# Designing a minibinder for a bacterial superoxide dismutase

The target is the Cu-Zn superoxide dismutase of Falsiroseomonas bella: MRKAFGLAFLLSLPLAAGTQAQAGLQPQLPEGTPQAQGSFIDPKGERIGSAHLADTPNGVLITVELRNLPPGVHAFHVHETGRCEADGGFRSAGGHYAPRGHQHGYLVQGGAHAGDMPNQQVGEDGMLRAQVMNDKVTLRPGEASLLDRDGSAIVLHAQADDHRSQPAGDAGGRIACAVIERRG

The starting binder: QLEGLSEDERIRLRKMRSRLRTIELFLERLAENPDGSDISDETYDFFIEELRRFGFLPPSEDDQ

A model of the two together, with the target as the first chain:
């Protein structure tokens, strides 16, 4: 017969459960590394994730975490305008970021856009956690700057990029958008 | 002459040229398939609106 467990149940350890995950996930960057960030919103305007960008010697390292996404393969692009207006299906972000005039897609001679990036996989849990190196853009001033007067946005699409169809890879509608903003 | 343009202005002109080239590629695709059945509604609507913004099409009836 089990008895006297009322005492053991009252011994609840304090759970500092929220502290461990954040401290270990962001490596210290060299001082002076240009950085940017963004907050993803969905078509309802609800915040569903974040982006962090670091301008490394080897390109811009983009780290994203999003939730509440449909499972499947999704196109993932930098767009040419730093505006994420959900009411217009994120058309406010403009087209793909293409400062050098290339065509769309990795599979096309004369491609890709500077904003073209690999497709992203979302599992049944609706989560996306990814790092992407984009060596065609910069957070410093210049032709391919993500922080110019027009700004830029990161957009996730409803469908996969086929990496060849003009002008946008037949990726479908825009299901998440984050304005890229200078950090620091 | 081009010597009078700042670096920022040169960058903006190249971006404009890139947008026009992208619209041209969209129109070429429509010319090959005029009903647009191989283009998603979202892509079609986006580029129709781009054509309006550049003045190639009149404003939507809903605007006026």
């Amino acid at each position: 017969m089990r008895k006297a467990f009322g005492l053991a149940f009252l011994l609840s350890l304090p759970l500092a459960a929220g502290t461990q995950a954040q401290a270990g996930l962001q490596p210290q960057l060299p001082e002076g590394t240009p950085q940017a960030q963004g907050s993803f919103i969905d078509p309802k305007g609800e915040r569903i994730g974040s982006a962090h960008l670091a301008d490394t010697p080897n390109g811009v390292l983009i780290t994203v975490e999003l939730r509440n996404l449909p499972p499947g393969v999704h196109a993932f692009h930098v767009h040419e305008t730093g505006r994420c207006e959900a009411d217009g299906g994120f058309r406010s972000a403009g087209g793909h970021y293409a400062p050098r005039g290339h065509q769309h897609g990795y599979l096309v001679q004369g491609g890709a856009h500077a904003g073209d990036m690999p497709n992203q996989q979302v599992g049944e849990d609706g989560m996306l956690r990814a790092q992407v190196m984009n060596d065609k853009v910069t957070l410093r001033p210049g032709e391919a700057s993500l922080l110019d007067r027009d700004g830029s946005a990161i957009v996730l699409h409803a469908q996969a990029d086929d990496h060849r169809s003009q002008p946008a890879g037949d990726a479908g509608g825009r299901i998440a958008c984050a304005v890229i903003e200078r950090r620091g | 002459q081009l010597e009078g343009l700042s670096e920022d202005e040169r960058i903006r002109l190249r971006k404009m040229r890139s947008r026009l080239r992208t619209i041209e590629l969209f129109l070429e695709r429509l010319a090959e398939n005029p009903d647009g059945s191989d283009i998603s509604d979202e892509t079609y609507d986006f580029f129709i609106e781009e054509l309006r913004r550049f003045g190639f099409l009149p404003p939507s009836e809903d605007d006026q």

Every structure and outcome here is a computer prediction, not a lab measurement.

1. Problem: The binder's Ile11 touches target Gly142 and Glu143, its Arg19 pairs with target Glu80 and Asp150, and its Phe46 rests against target Arg91, Gly94 and Gly95. How does Ile11→Asn/Arg19→Glu/Phe46→Ile affect predicted binding strength? Solution: It is about the same, so the starting design stays. The binder shifts, Glu19 loses steady contact and Ile46 only grazes the target. New hydrogen bonds, including Asn11's to target Glu143, may compensate.

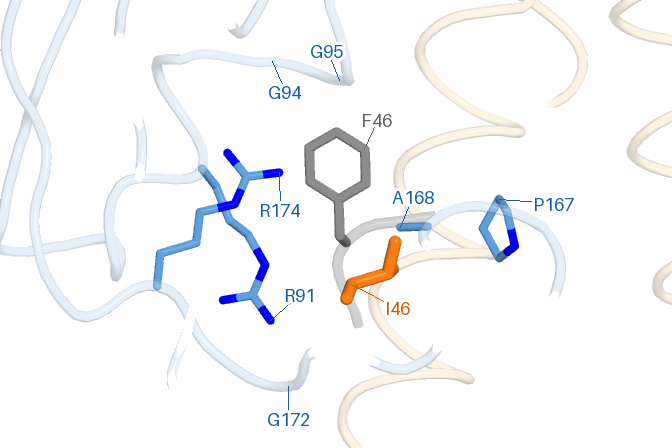
Phe46→Ile near target Arg91, Gly94, Gly95 and Pro167, with the old side chain gray, the new one orange and target residues blue. Throughout, dashed lines are the polar contacts of just the one model drawn; some don't hold up in repeat predictions, and the text doesn't count them.

2. Problem: In the binder's second helix, Glu42 meets target Gly172 and Gly173, Phe46 meets target Arg91, and Phe47 meets target Pro167. Is predicted binding preserved, improved or reduced following Glu42→Ile/Phe46→His/Phe47→Arg? Solution: Greatly reduced. The variant cannot be placed reliably on the target, so contacts cannot tell us which substitution is responsible.

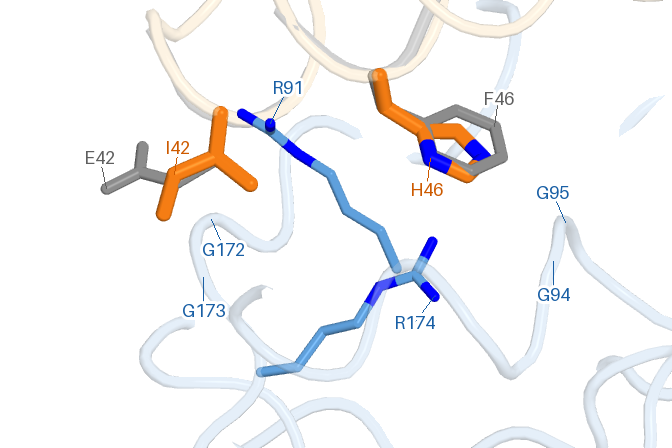
Phe46→His and Glu42→Ile, overlaid on the earlier design's pose, near target Arg91, Gly172 and Arg174.

3. Problem: Phe26, in the binder's first helix, lies against target Pro167. Does Phe26→Ile reduce predicted affinity? Solution: Yes, it does. Ile26 still reaches the proline, but the binder shifts and loses contacts with target Pro99, Gln103 and Arg91. A flat aromatic ring may seat the helix better than a branched side chain.

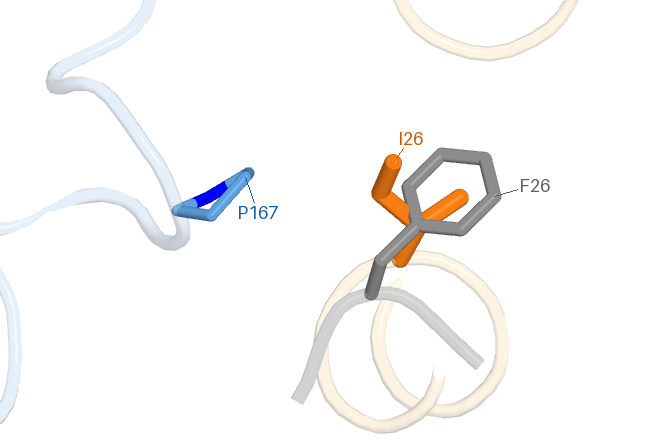
Phe26→Ile beside target Pro167.

4. Problem: The binder's Glu24 has no steady partner, and its loop residue Ser40 just brushes target Gly172. How does predicted affinity change with Glu24→Lys/Ser40→Asp? Solution: It rises sharply, making this the best design so far. Asp40 hydrogen-bonds to the Gly172 backbone and touches target Asp170, despite their like charges. Lys24 finds no steady partner, so anchoring the loop is a plausible explanation, though neither substitution is tested alone.

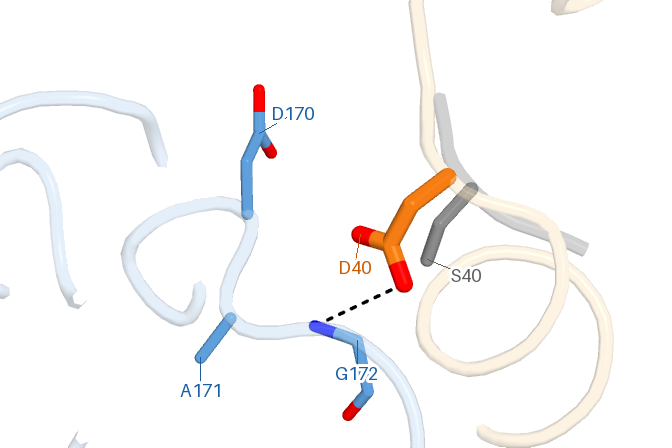
Ser40→Asp beside target Asp170, Ala171 and Gly172.

5. Problem: The binder's Ile11 touches target Gly142 and Glu143, its Thr22 touches target Pro167, and its Glu50 has no lasting contact. What is the impact of Ile11→Asn/Thr22→Asp/Glu50→Gln on predicted binding strength? Solution: It increases, and all three are carried forward. Asn11 hydrogen-bonds to the Gly142 backbone and meets target Asp148, while Asp22 keeps the proline contact and hydrogen-bonds to target His113. Gln50 remains unengaged. Polar side chains may suit these polar loops, but the credit cannot be divided.

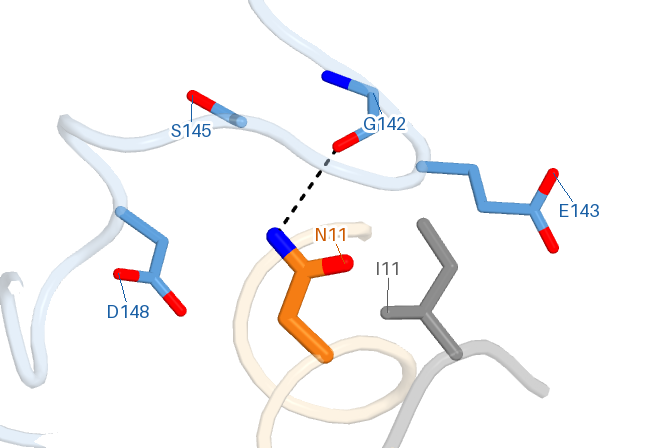
Ile11→Asn near target Gly142, Glu143 and Asp148.

6. Problem: The binder's Asp40 bonds to the backbone of target Gly172, and its Phe46 covers target Arg91, Gly94 and Gly95. Does Asp40→Arg/Phe46→Gln preserve, improve or reduce predicted binding? Solution: It reduces it greatly. Arg40 reaches target Gln159 and Asp170 but gives up the Gly172 bond, and Gln46 keeps only Arg91. Binder Glu42 also loses salt bridges to target Arg91 and Arg174. Either substitution could be unsettling this end of the interface.

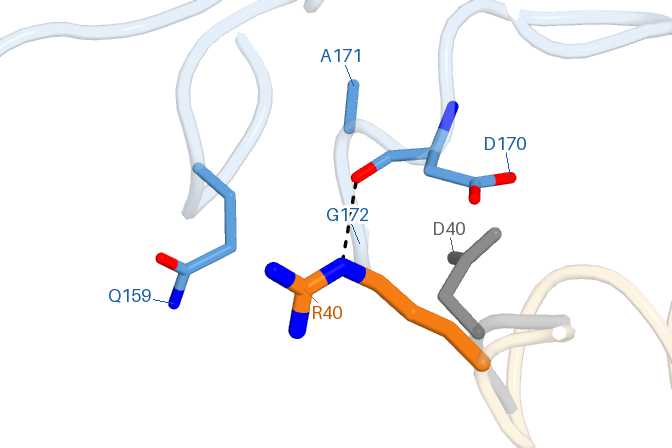
Asp40→Arg near target Gln159, Asp170 and Gly172.

7. Problem: The binder's Phe47 sits against target Pro167. Does Phe47→Gln lower predicted affinity? Solution: No, it raises it, giving a new best design so far. Gln47 keeps the proline contact, and binder Arg19 gains a contact with target Gly95 and a hydrogen bond to the backbone of target His96. The slimmer side chain may let the binder settle differently, at the cost of the Asp22 bond to target His113 and the Phe26 contact with Pro167.

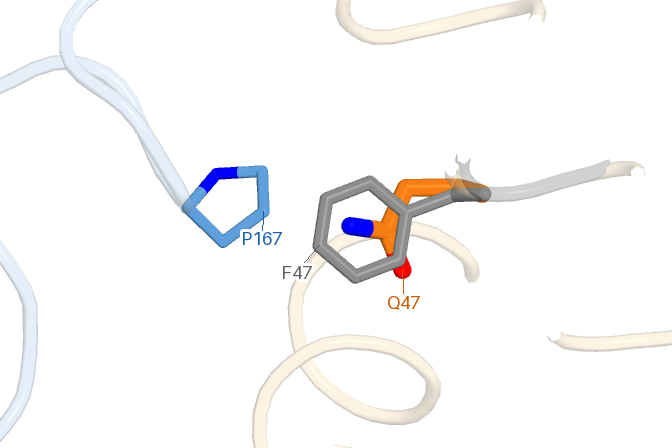
Phe47→Gln beside target Pro167.

8. Problem: The binder's Arg19 engages target Glu80, Gly95 and His96, its Thr43 touches target Pro167, and its Phe46 lies on target Arg91, Gly94 and Gly95. What happens to predicted affinity with Arg19→Tyr/Thr43→Glu/Phe46→Trp? Solution: It falls steeply, and no trustworthy binding arrangement emerges. Tyrosine cannot form a salt bridge, and larger residues at 43 and 46 may crowd the interface, but these are only guesses from chemistry.

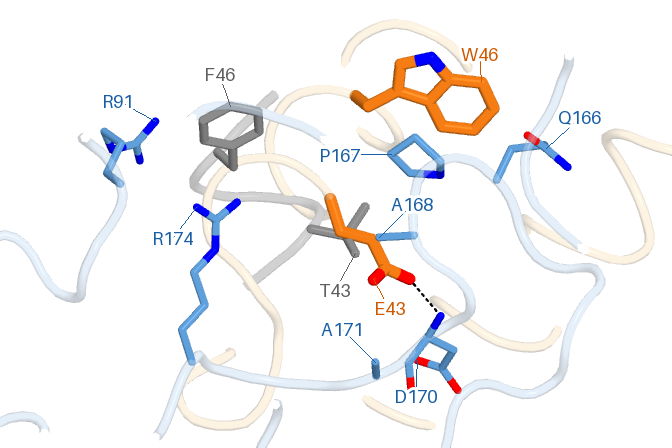
Thr43→Glu and Phe46→Trp near target Arg91, Pro167, Asp170 and Arg174.

9. Problem: The binder's Arg21 bonds to the backbone of target Gly101, its Leu25 touches target Gln103 and Gln166, and its Glu49 pairs with target Arg91. How does Arg21→His/Leu25→Met/Glu49→Lys affect predicted binding strength? Solution: It decreases. Met25 keeps both partners, but His21 trades the backbone bond for a contact with Gln103, and Lys49 puts a positive charge beside Arg91. Those last two changes are the likelier causes.

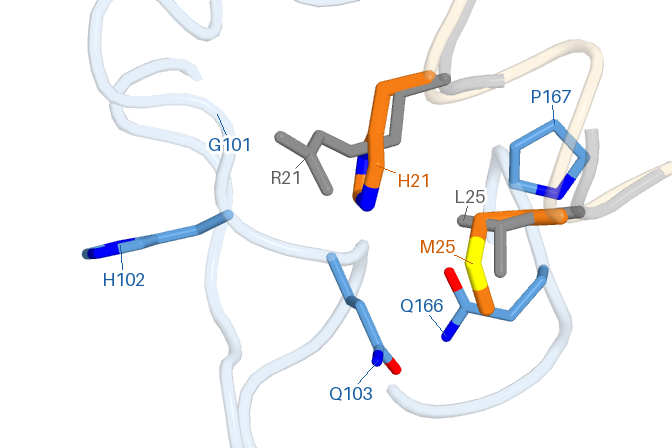
Arg21→His and Leu25→Met near target Gly101, Gln103 and Gln166.

10. Problem: The binder's Leu25 meets target Gln103 and Gln166, while its Ile48 has no regular partner. Is predicted binding preserved, improved or reduced following Leu25→Pro/Ile48→Thr? Solution: Reduced. Pro25 retains only Gln166, and binder Ser18 and Arg19 lose hydrogen bonds to the target's backbone. Proline may distort the first helix, although Thr48, still out of contact, could also affect the binder's fold.

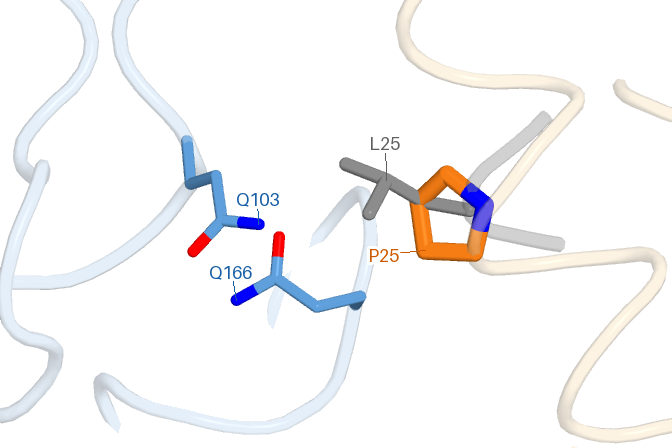
Leu25→Pro near target Gln103 and Gln166.

11. Problem: Asp38, in the binder's loop, only skims target Asp170. Does Asp38→Glu reduce predicted affinity? Solution: No, it leaves it about as is, and Asp38 stays. Glu38 is just as marginal, so extra length with the same charge seems to matter little here.

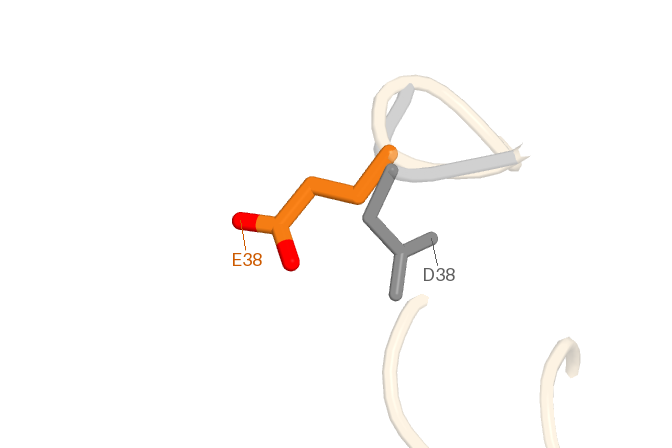
Asp38→Glu, with no target residue close enough to be drawn.

12. Problem: The binder's Leu25 rests on target Gln103 and Gln166. How does predicted affinity respond to Leu25→Ala? Solution: It holds roughly steady, and Leu25 is kept. Ala25 touches only Gln166, and binder Ser18 loses its backbone bond to target Ala98. The proline variant lost these too, which suggests its trouble came from helix distortion or Thr48 rather than missing bulk.

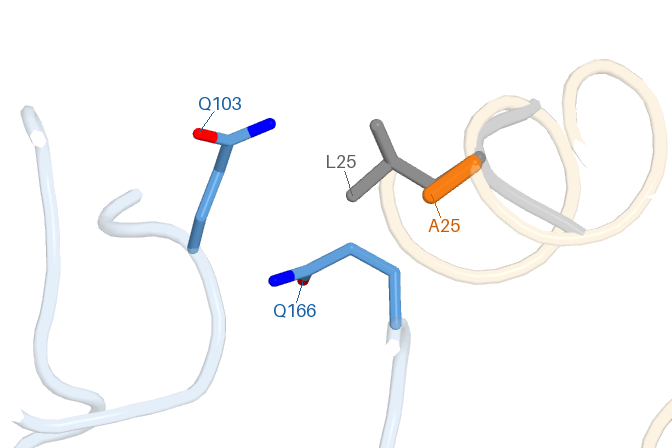
Leu25→Ala near target Gln103 and Gln166.

13. Problem: The binder's Glu42 lies along target Gly172 and Gly173 and forms a salt bridge with target Arg174. What is the impact of Glu42→Lys on predicted binding strength? Solution: It decreases sharply. Lys42 still touches the glycines but loses Arg174. This lone substitution points to charge: an acid appears to suit a spot near target Arg174 and Arg91 far better than a base.

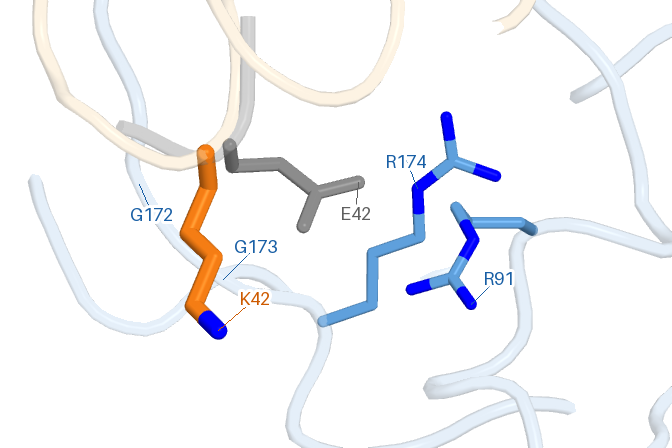
Glu42→Lys near target Arg91, Gly172, Gly173 and Arg174.

14. Problem: The binder's Asn11 hydrogen-bonds to the backbone of target Gly142 and touches target Asp148. Does Asn11→Asp preserve, improve or reduce predicted binding? Solution: It reduces it. Asp11 loses that bond and sits near target Asp148 and Asp150, while binder Arg12 loses its salt bridge to Asp150. The likely cause is swapping a hydrogen-bond donor for a repelling charge, which new salt bridges elsewhere do not offset.

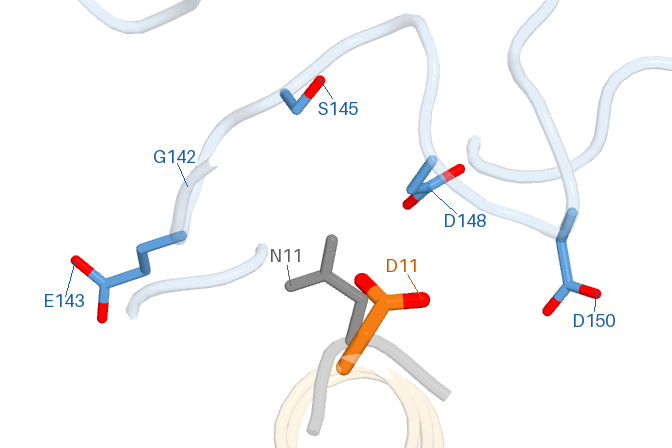
Asn11→Asp near target Gly142, Asp148 and Asp150.

15. Problem: The binder's Asn11 meets target Gly142 and Asp148, and its Gln47 meets target Pro167. Does Asn11→Asp/Gln47→Met lower predicted affinity? Solution: Yes, it lowers it. Met47 keeps the proline contact, while Asp11 again faces the target's aspartates. Since Asp11 alone also does worse, it probably explains the drop, and methionine does not rescue it.

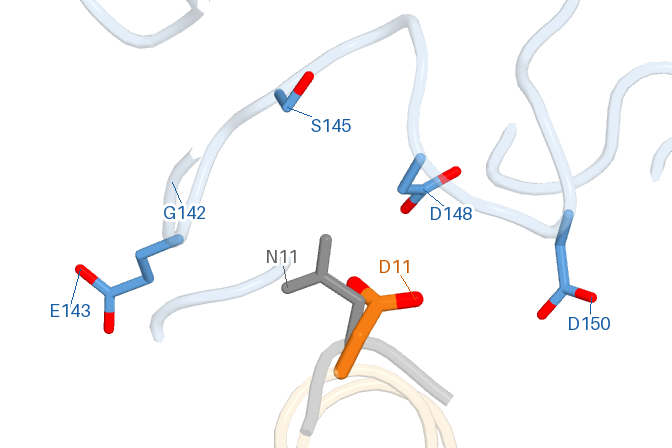
Asn11→Asp, from the variant that also carries Gln47→Met, near target Gly142, Asp148 and Asp150.

The best design overall is variant 7, which carries Ile11→Asn/Thr22→Asp/Glu24→Lys/Ser40→Asp/Phe47→Gln/Glu50→Gln. It has a confidently modelled interface and is predicted to bind far better than the starting design.

Its sequence: QLEGLSEDERNRLRKMRSRLRDIKLFLERLAENPDGSDIDDETYDFQIEQLRRFGFLPPSEDDQ

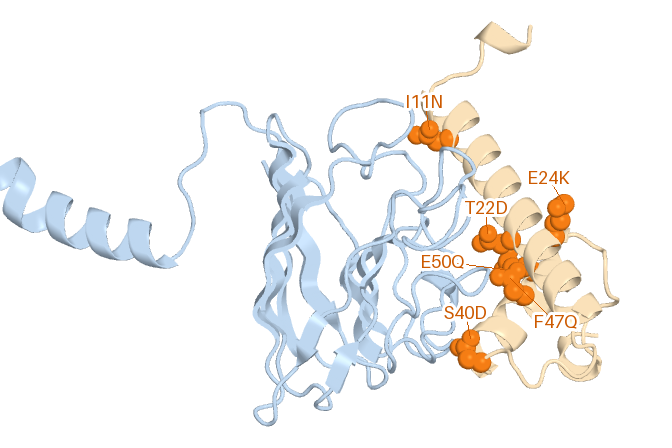
The final complex, with the target pale blue, the binder pale orange and side chains that differ from the start as orange spheres.

So what does this target want? The predictions favor a binder whose charges complement two different patches. On the first helix, Arg12, Arg14, Lys15 and Arg19 pair with target Asp150, Glu143, Asp148 and Glu80, respectively, and position 11 does better with neutral asparagine than with aspartate. On the second helix, acidic Glu42 and Glu49 meet target Arg174 and Arg91, with the clearest evidence for Glu42.

The favored design also hydrogen-bonds to the backbone of the target's loops through binder residues including Asn11, Arg19, Arg21 and Asp40. Against target Pro167, the predictions prefer glutamine to phenylalanine at binder position 47, but preferred phenylalanine to isoleucine at 26 in the starting design. Phe46 is a reasonable residue to keep, though it is never changed alone, and one variant replaces both it and Arg19 at no clear cost. Position 25 tolerates alanine, and 38 takes either acid.

Above all, the predictions argue against lysine at binder position 42 and aspartate at 11. Less certainly, since each comes with other substitutions, they discourage lysine at 49, arginine at 40 and proline at 25.